An aspartate on a helix sits in the middle of this site on the Helix-turn-helix type 11 domain-containing protein, with a pair of helical arginines and a leucine-bearing loop completing the surface. The binder is an antibody Fv. Every structure here is a prediction, and every outcome is computed from those structures rather than measured.

Target: MTIKPSKTQTSFLRRLLVAYLIDNDFNTVPKIIDATGMPRRTAQDTIKALHEIEVKIEQSARGEYRITDWGAVNKDWVKNNLRHVCEVLSYLNVEI

Starting design: VH: QVQLQESGPGLVKPSETLSLTCTVSGFTYPYAFSHWVRQAPGKGLEWLGVISRSGSAKYNTPFTSRLTISVDTSKNQFSLKLSSVTAADTAVYYCARNDSGVIAHWGQGTLVTVSS VL: EIVLTQSPDFQSVTPKEKVTITCRASQSVYDDLHWYQQKPDQSPKLLIKHATELLSGIPSRFSGSGSGTDFTLTINSLEAEDAATYYCQQQEGPPYTFGQGTKLEIK

The predicted pose of the binder on its target:
């Protein structure tokens, strides 16, 4: 039996994961997909939703993203809990 | 340029385990996913499974009980083991690898025949 | 599982004619639909990614269109070397399924 995480939990953790990935050179949609296996649409939508947790980004003309302000997010927590985040989201694990 | 090469026995007896290795050479994005795909003679392409650099794998539903995919990043290799084979498992086996979220690089394929 | 159904299964075509191959997905795959060409005794070759993006080195007579569930591969002036089997494939989610294939032959 598996316990399914709530949509609130998965939405929040996915945004943390994507912000972390952008900050670690997985800074394009293809790189995020290659690292996690998330659907292309999911990656695009999650990037657009980063502002909802006060994480600010910029995009270059080549579609490369950069974090300009982490807001209230503790990026050390994300780094230290990456396996847990990927497990909750059921993504293929990325060890950076 | 990325190159993929399958290796392993071309003949496997029924009920035994089919075992293949793919060696990846050339420059490639290190976190790209790697896949196994097969093609029975005269038939279409059948996706078998995928593995990440970290060793997490997902398998096509009919194969979840018989298929294991593994990775050895120190050797730039990933492997397939298919247990309890029958004649229905006779196929050309391809390894493949993502580029930009899409399967783009393919090995040349290796025919594996399941026969007594 | 997302099923991809191609049409036709087989087509015999005269050189210089336009060829159209369709792929229908059982549920939306958005633009995560890709086209491969496979010639006899060769590995598949990626022609078009994300429904419409022609890969570098692929002749411009090849084009792709569609989104969601209905997709089309078009060859606008068939050449002899285009005789092959064509597959659509989705990577929206695992299992990453292929269509059953469309075999093109030259008359």
């Amino acid at each position: 039996m598996t316990i399914k995480p709530s949509k609130t939990q998965t939405s929040f953790l996915r945004r943390l994961l994507v912000a972390y990935l952008i900050d670690n050179d997985f800074n394009t949609v293809p790189k995020i997909i290659d690292a996690t296996g998330m659907p292309r649409r999911t990656a695009q939508d999650t990037i657009k939703a980063l502002h909802e947790i006060e994480v600010k980004i910029e995009q270059s003309a080549r579609g490369e993203y950069r974090i300009t302000d982490w807001g209230a997010v503790n990026k050390d927590w994300v780094k230290n809990n990456l396996r847990h985040v990927c497990e909750v989201l059921s993504y293929l694990n990325v060890e950076i | 340029q990325v190159q993929l090469q399958e290796s392993g026995p071309g003949l496997v007896k029924p009920s035994e385990t089919l075992s293949l290795t793919c060696t990846v050479s050339g420059f490639t994005y290190p976190y790209a996913f790697s896949h196994w795909v097969r093609q029975a003679p005269g038939k279409g392409l059948e996706w078998l499974g995928v593995i990440s650099r970290s060793g997490s794998a997902k398998y096509n539903t009919p194969f979840t009980s018989r298929l294991t995919i593994s990775v050895d990043t120190s050797k730039n290799q990933f492997s397939l083991k298919l247990s309890s084979v029958t004649a229905a498992d006779t196929a050309v086996y391809y390894c493949a690898r993502n580029d930009s979220g899409v399967i783009a690089h393919w090995g040349q394929g290796t025919l594996v025949t399941v026969s007594s | 599982e997302i099923v991809l159904t191609q049409s036709p299964d087989f087509q015999s075509v005269t050189p210089k004619e336009k060829v159209t191959i369709t792929c229908r997905a059982s549920q939306s795959v958005y633009d995560d639909l890709h086209w491969y060409q496979q010639k006899p005794d060769q590995s598949p070759k990626l022609l078009i990614k994300h429904a419409t993006e022609l890969l570098s080195g692929i002749p411009s007579r090849f084009s792709g269109s569609g989104s969601g569930t209905d997709f089309t591969l078009t060859i606008n002036s068939l050449e002899a070397e285009d005789a092959a089997t064509y597959y659509c494939q989705q990577q929206e989610g695992p299992p990453y399924t292929f269509g059953q294939g469309t075999k093109l032959e030259i008359k």

Numbering is sequential along each chain. H: and L: mark the binder's heavy and light chains, and unprefixed residues belong to the target.

The first variant, H:S52R, replaces a CDR-H2 serine that rests against L92 in the target's loop. It is predicted to destabilize the complex and is set aside. No reliable binding pose emerges, perhaps because a long, charged arginine fits poorly beside the leucine.

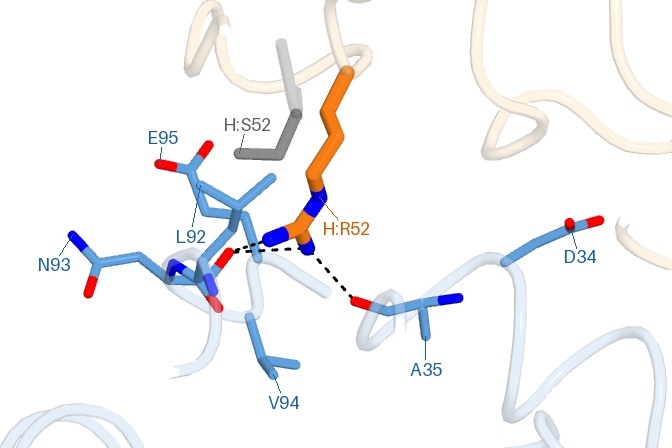
H:S52R near L92 and N93, with the old side chain gray, the new one orange and target residues blue. Throughout, dashed lines are the polar contacts of just the one model drawn; only those that persist from model to model count as bonds in the text.

H:G101D alters a CDR-H3 glycine whose backbone hydrogen-bonds to the central aspartate, D34. The variant is a poorer predicted binder than the start. Its placement is uncertain, but an added carboxylate could both crowd the helix and repel D34.

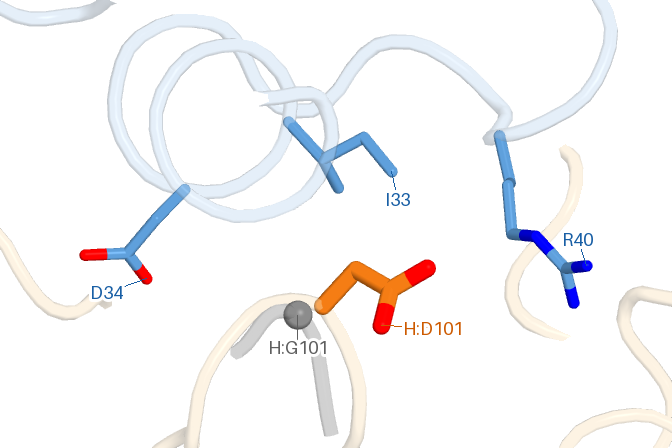
H:G101D with I33, D34 and R40.

In H:S54K + L:T52S, the CDR-H2 serine being replaced touches E95 and hydrogen-bonds to the N93 backbone, while the CDR-L2 threonine has no consistent contact. The modelled interaction gets weaker, and no dependable pose results. Losing the serine's hydrogen bond may outweigh any attraction between lysine and E95, though the two substitutions cannot be separated.

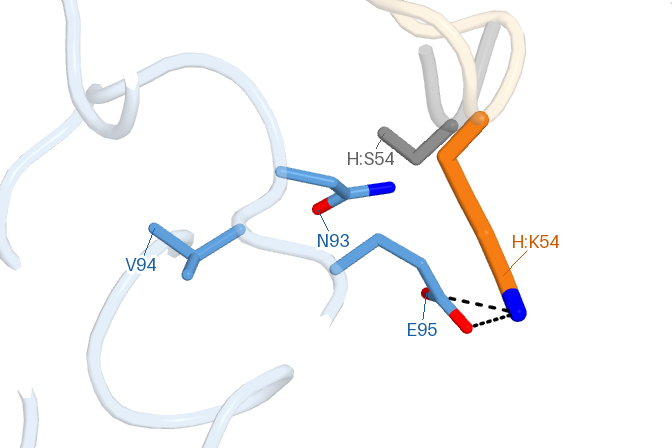
H:S54K beside N93, V94 and E95.

L:Y96H changes a CDR-L3 tyrosine that only grazes G37. The substitution is predicted to be deleterious. The complex is poorly defined, and so slight an original contact does not explain the loss.

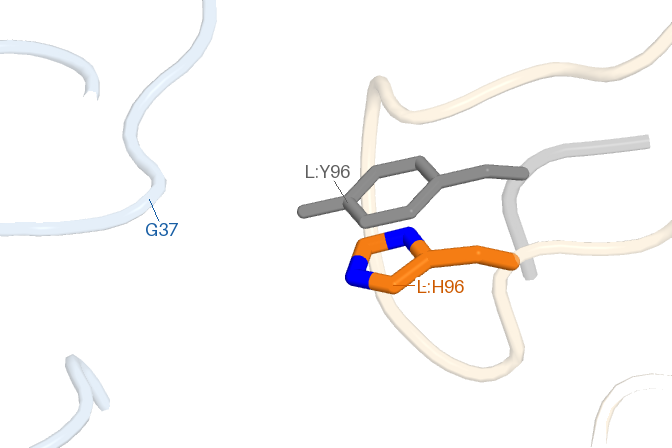
L:Y96H next to G37.

H:A32D + H:N98Y changes residues in CDR-H1 and CDR-H3 that each lightly touch D34. The pair is expected to reduce affinity sharply. With no trustworthy pose, charge repulsion from the aspartate and crowding by the tyrosine both remain possible causes.

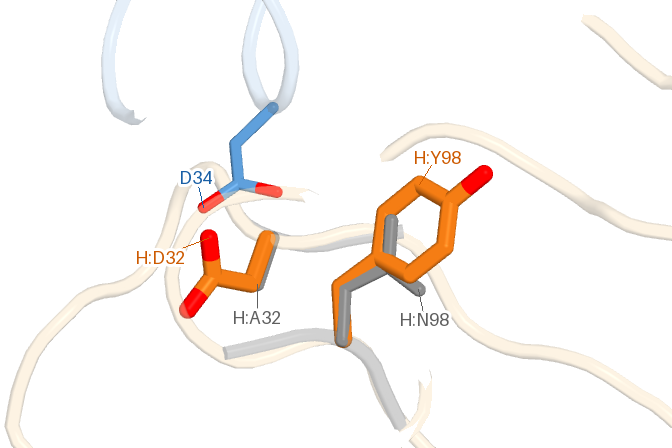
H:A32D + H:N98Y near D34, with the variant laid onto the starting design's pose.

H:N98D alone swaps the amide bordering D34 for an acid of similar size. This is predicted to destabilize the complex, so the start remains the best design so far. The new contacts are unresolved, but the near-identical shape suggests a chemical cause: aspartate cannot donate a side-chain hydrogen bond to D34 and would repel it.

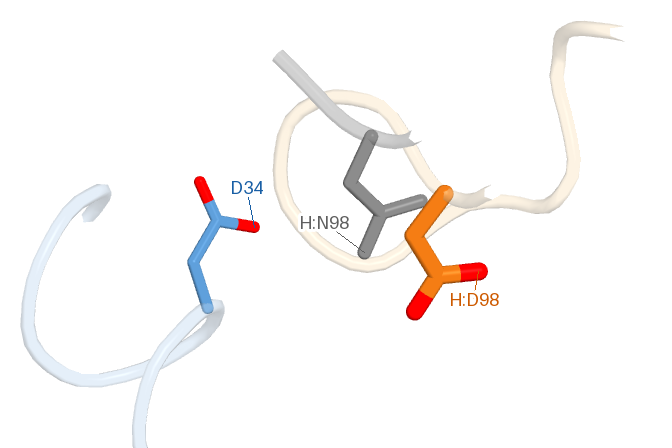
H:N98D alongside D34.

L:E92T + L:P94W replaces two CDR-L3 residues, a glutamate lying against P39 and a proline without a lasting contact. The variant is a better predicted binder, and both substitutions are carried forward. L:W94 hydrogen-bonds to the S90 backbone, L:T92 just brushes P39, and L:D32 gains a hydrogen bond to the R40 backbone. Meanwhile H:S52 leaves L92, and the hydrogen bonds from H:K58 to S90 and H:S100 to D34 disappear. The large indole plausibly reaches surface that proline cannot, although either substitution could contribute.

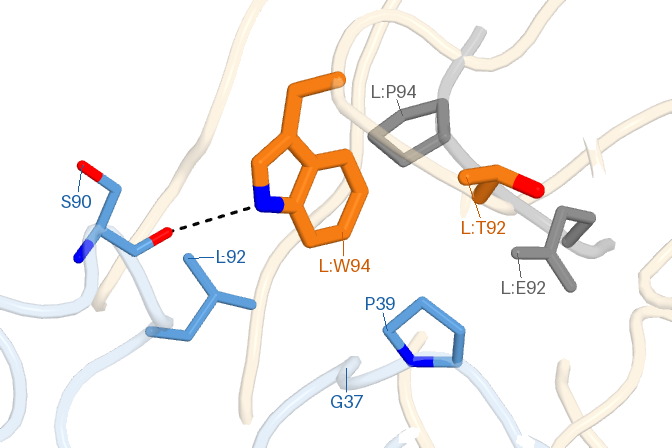
L:E92T + L:P94W among G37, P39, S90 and L92.

H:A32Y + L:D32E enlarges the alanine at the edge of D34 and the CDR-L1 aspartate that now contacts P39 and the R40 backbone. Against the best design so far, the modelled interaction gets much weaker. No convincing pose is found; either larger side chain may overfill its space.

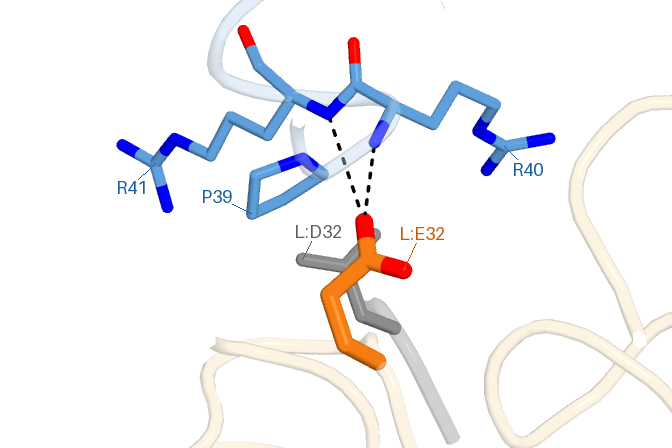
L:D32E with P39, R40 and R41.

In CDR-L2, L:T52S + L:E53T replaces a threonine with no regular partner and a glutamate that forms a salt bridge with R40. The combination is predicted to be beneficial and becomes the best design so far. Neither new residue holds a contact with the target, but L:W94 now settles against G37. That salt bridge is apparently dispensable, though the local contacts do not explain the gain.

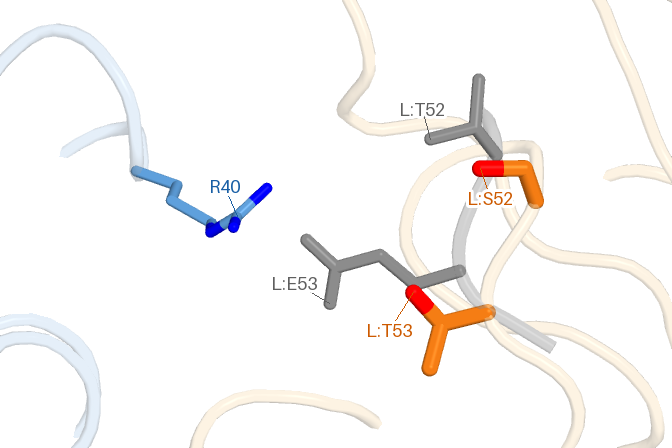
L:T52S + L:E53T near R40.

H:S100E lengthens a CDR-H3 serine that skims P30 and D34. It is expected to enhance affinity and is kept. The glutamate packs against P30, the H:F33 backbone gains a hydrogen bond to D34, and H:K58 regains its bond to S90, while H:Y29 loses contact with D34. The benefit may come from the longer side chain's reach to the proline more than from its charge.

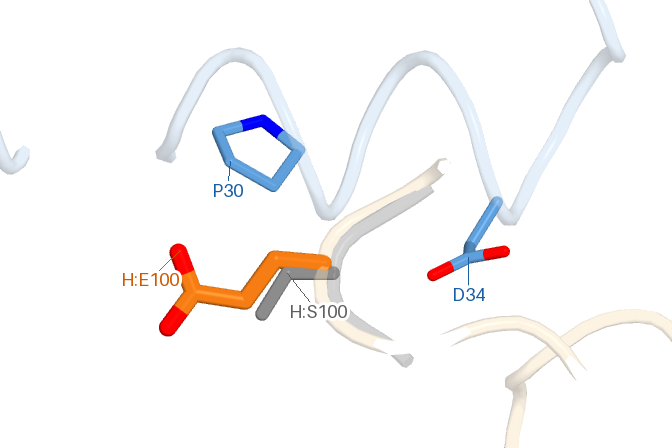
H:S100E beside P30 and D34.

H:Y29D + H:K58I removes a CDR-H1 tyrosine lying against K31 and the CDR-H2 lysine that touches L92 and bonds to the S90 backbone. The result is a far poorer predicted binder and is dropped. Its pose is unreliable. Both aromatic packing and a hydrogen-bond donor are given up, and either loss could matter.

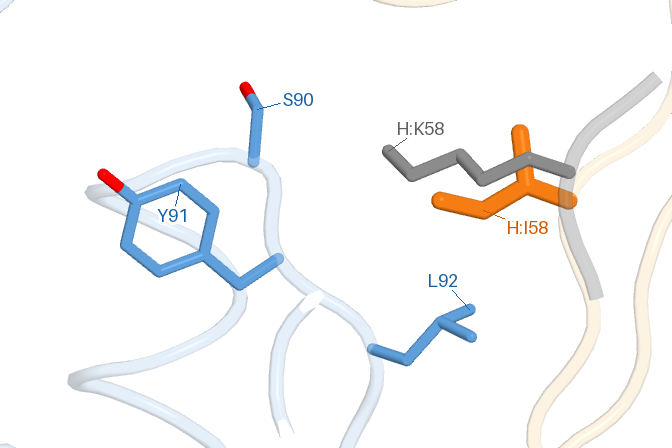
H:K58I with S90, Y91 and L92.

L:W94A trims the tryptophan, which at this stage contacts G37 and L92. This is predicted to destabilize the complex severely, so tryptophan stays. Alanine makes no sustained contact, and the heavy chain rearranges around D34: H:F33 and H:N98 lose their hydrogen bonds to it, H:Y29 and the H:E100 backbone gain contacts, and the like-charged H:D99 comes close. The indole therefore seems to span two parts of the target and help seat the heavy chain.

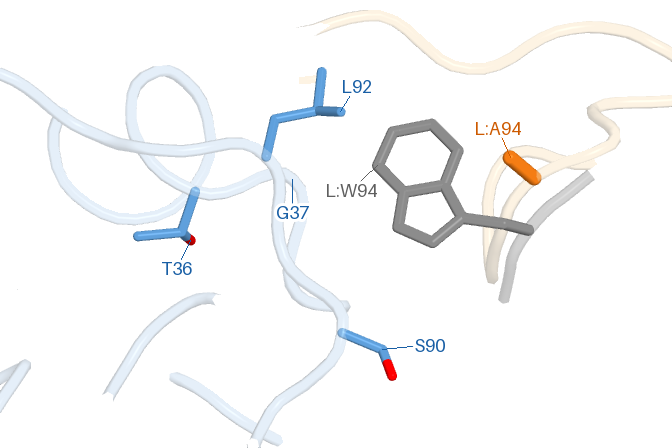
L:W94A among T36, G37, S90 and L92.

H:G101R puts a long, basic side chain on the glycine whose backbone bonds to D34. The substitution is predicted to be strongly deleterious and is not retained. Arginine keeps that bond, contacts I33, G37, M38 and P39, and hydrogen-bonds to the G37 and M38 backbones. However, the binder shifts, separating H:F33 from D34 and breaking the H:K58 bond to S90. Since both an acid and a base fare worse than glycine, limited room is the likely common cause.

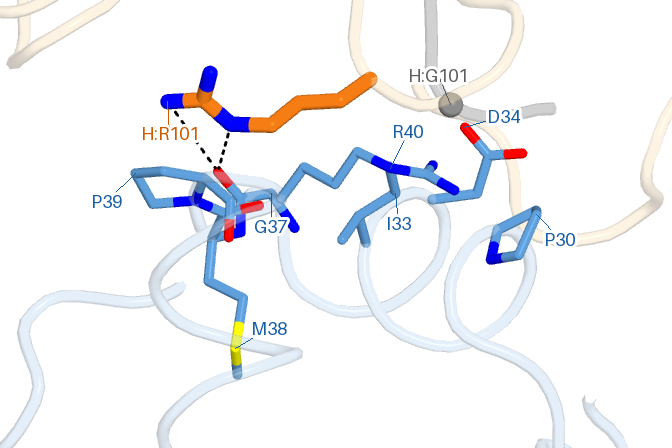
H:G101R with I33, D34, G37, M38 and P39.

H:F33L changes a CDR-H1 phenylalanine that lies across D34, A35, T36, G37 and L92 and bonds to D34 through its backbone. The modelled interaction gets stronger, and leucine is carried forward. It retains the backbone bond and the packing against D34 and L92 but gives up the rest, and the H:K58 and H:G101 hydrogen bonds also go. A smaller hydrophobic group may fit more comfortably, though the contacts alone do not account for the improvement.

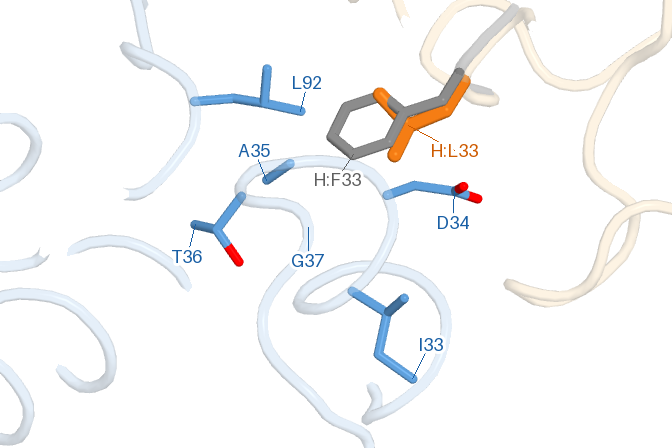
H:F33L among D34, A35, T36, G37 and L92.

H:L33I exchanges that leucine, in contact with D34 and L92, for its isomer. Affinity is expected to fall, so leucine remains. Isoleucine touches both partners, and L:W94 gains a hydrogen bond to S90, but the backbone bond to D34 is lost. Branching closer to the main chain probably disturbs its geometry.

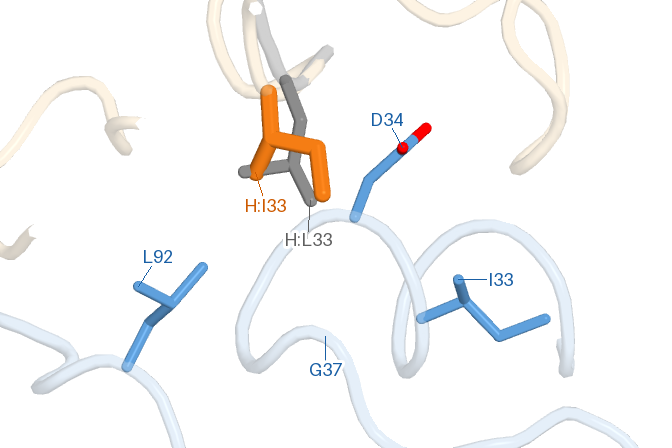
H:L33I with D34, G37 and L92.

H:S56M replaces a CDR-H2 serine that touches L92 and N93 and hydrogen-bonds to the N93 backbone. The variant is a poorer predicted binder. Methionine preserves the packing, and H:Y31 picks up V94, but the hydrogen bond vanishes, suggesting that the hydroxyl is worth more here than added hydrophobic surface.

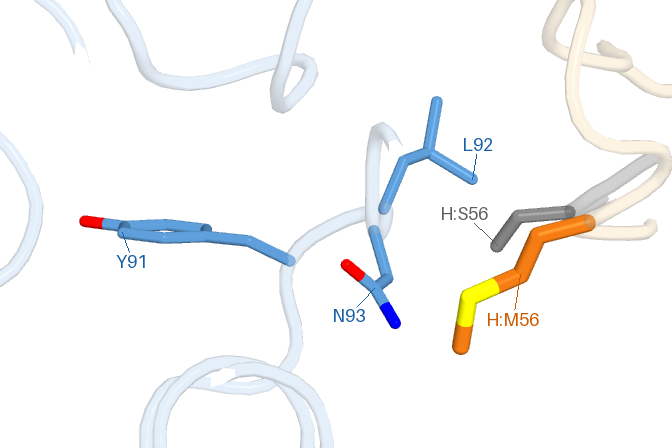
H:S56M beside Y91, L92 and N93.

The best design overall carries H:F33L + H:S100E + L:T52S + L:E53T + L:E92T + L:P94W and is a far better predicted binder than the start.

Final design: VH: QVQLQESGPGLVKPSETLSLTCTVSGFTYPYALSHWVRQAPGKGLEWLGVISRSGSAKYNTPFTSRLTISVDTSKNQFSLKLSSVTAADTAVYYCARNDEGVIAHWGQGTLVTVSS VL: EIVLTQSPDFQSVTPKEKVTITCRASQSVYDDLHWYQQKPDQSPKLLIKHASTLLSGIPSRFSGSGSGTDFTLTINSLEAEDAATYYCQQQTGWPYTFGQGTKLEIK

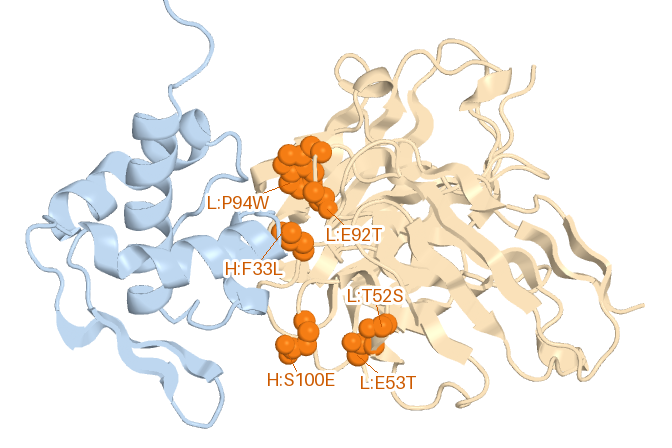
The whole final complex, with the target pale blue, the binder pale orange and side chains that differ from the start as orange spheres.

The predictions favor a binder that offers D34 neutral hydrogen-bond donors, here the H:N98 amide and the H:L33 backbone. Leucine is preferred to phenylalanine or isoleucine at H:33, where it spans D34 and L92. Tryptophan at L:94 covers G37, and glutamate at H:100 reaches P30. Along the target's loop, small hydroxyl side chains at H:54 and H:56 bond to the N93 backbone. The remaining contacts, not tested individually, include H:Y29 on K31, H:Y31 on F26, H:K58 on L92, L:Y30 on R41, and L:D31 and L:H50 at R40.

The models disfavor an acid at H:98, a charged side chain in place of H:G101, arginine at H:52, methionine at H:56, and the smaller residues tried in place of L:W94 and L:Y96. They tend to reward a close fit around D34 and L92 over extra contacts that displace the binder.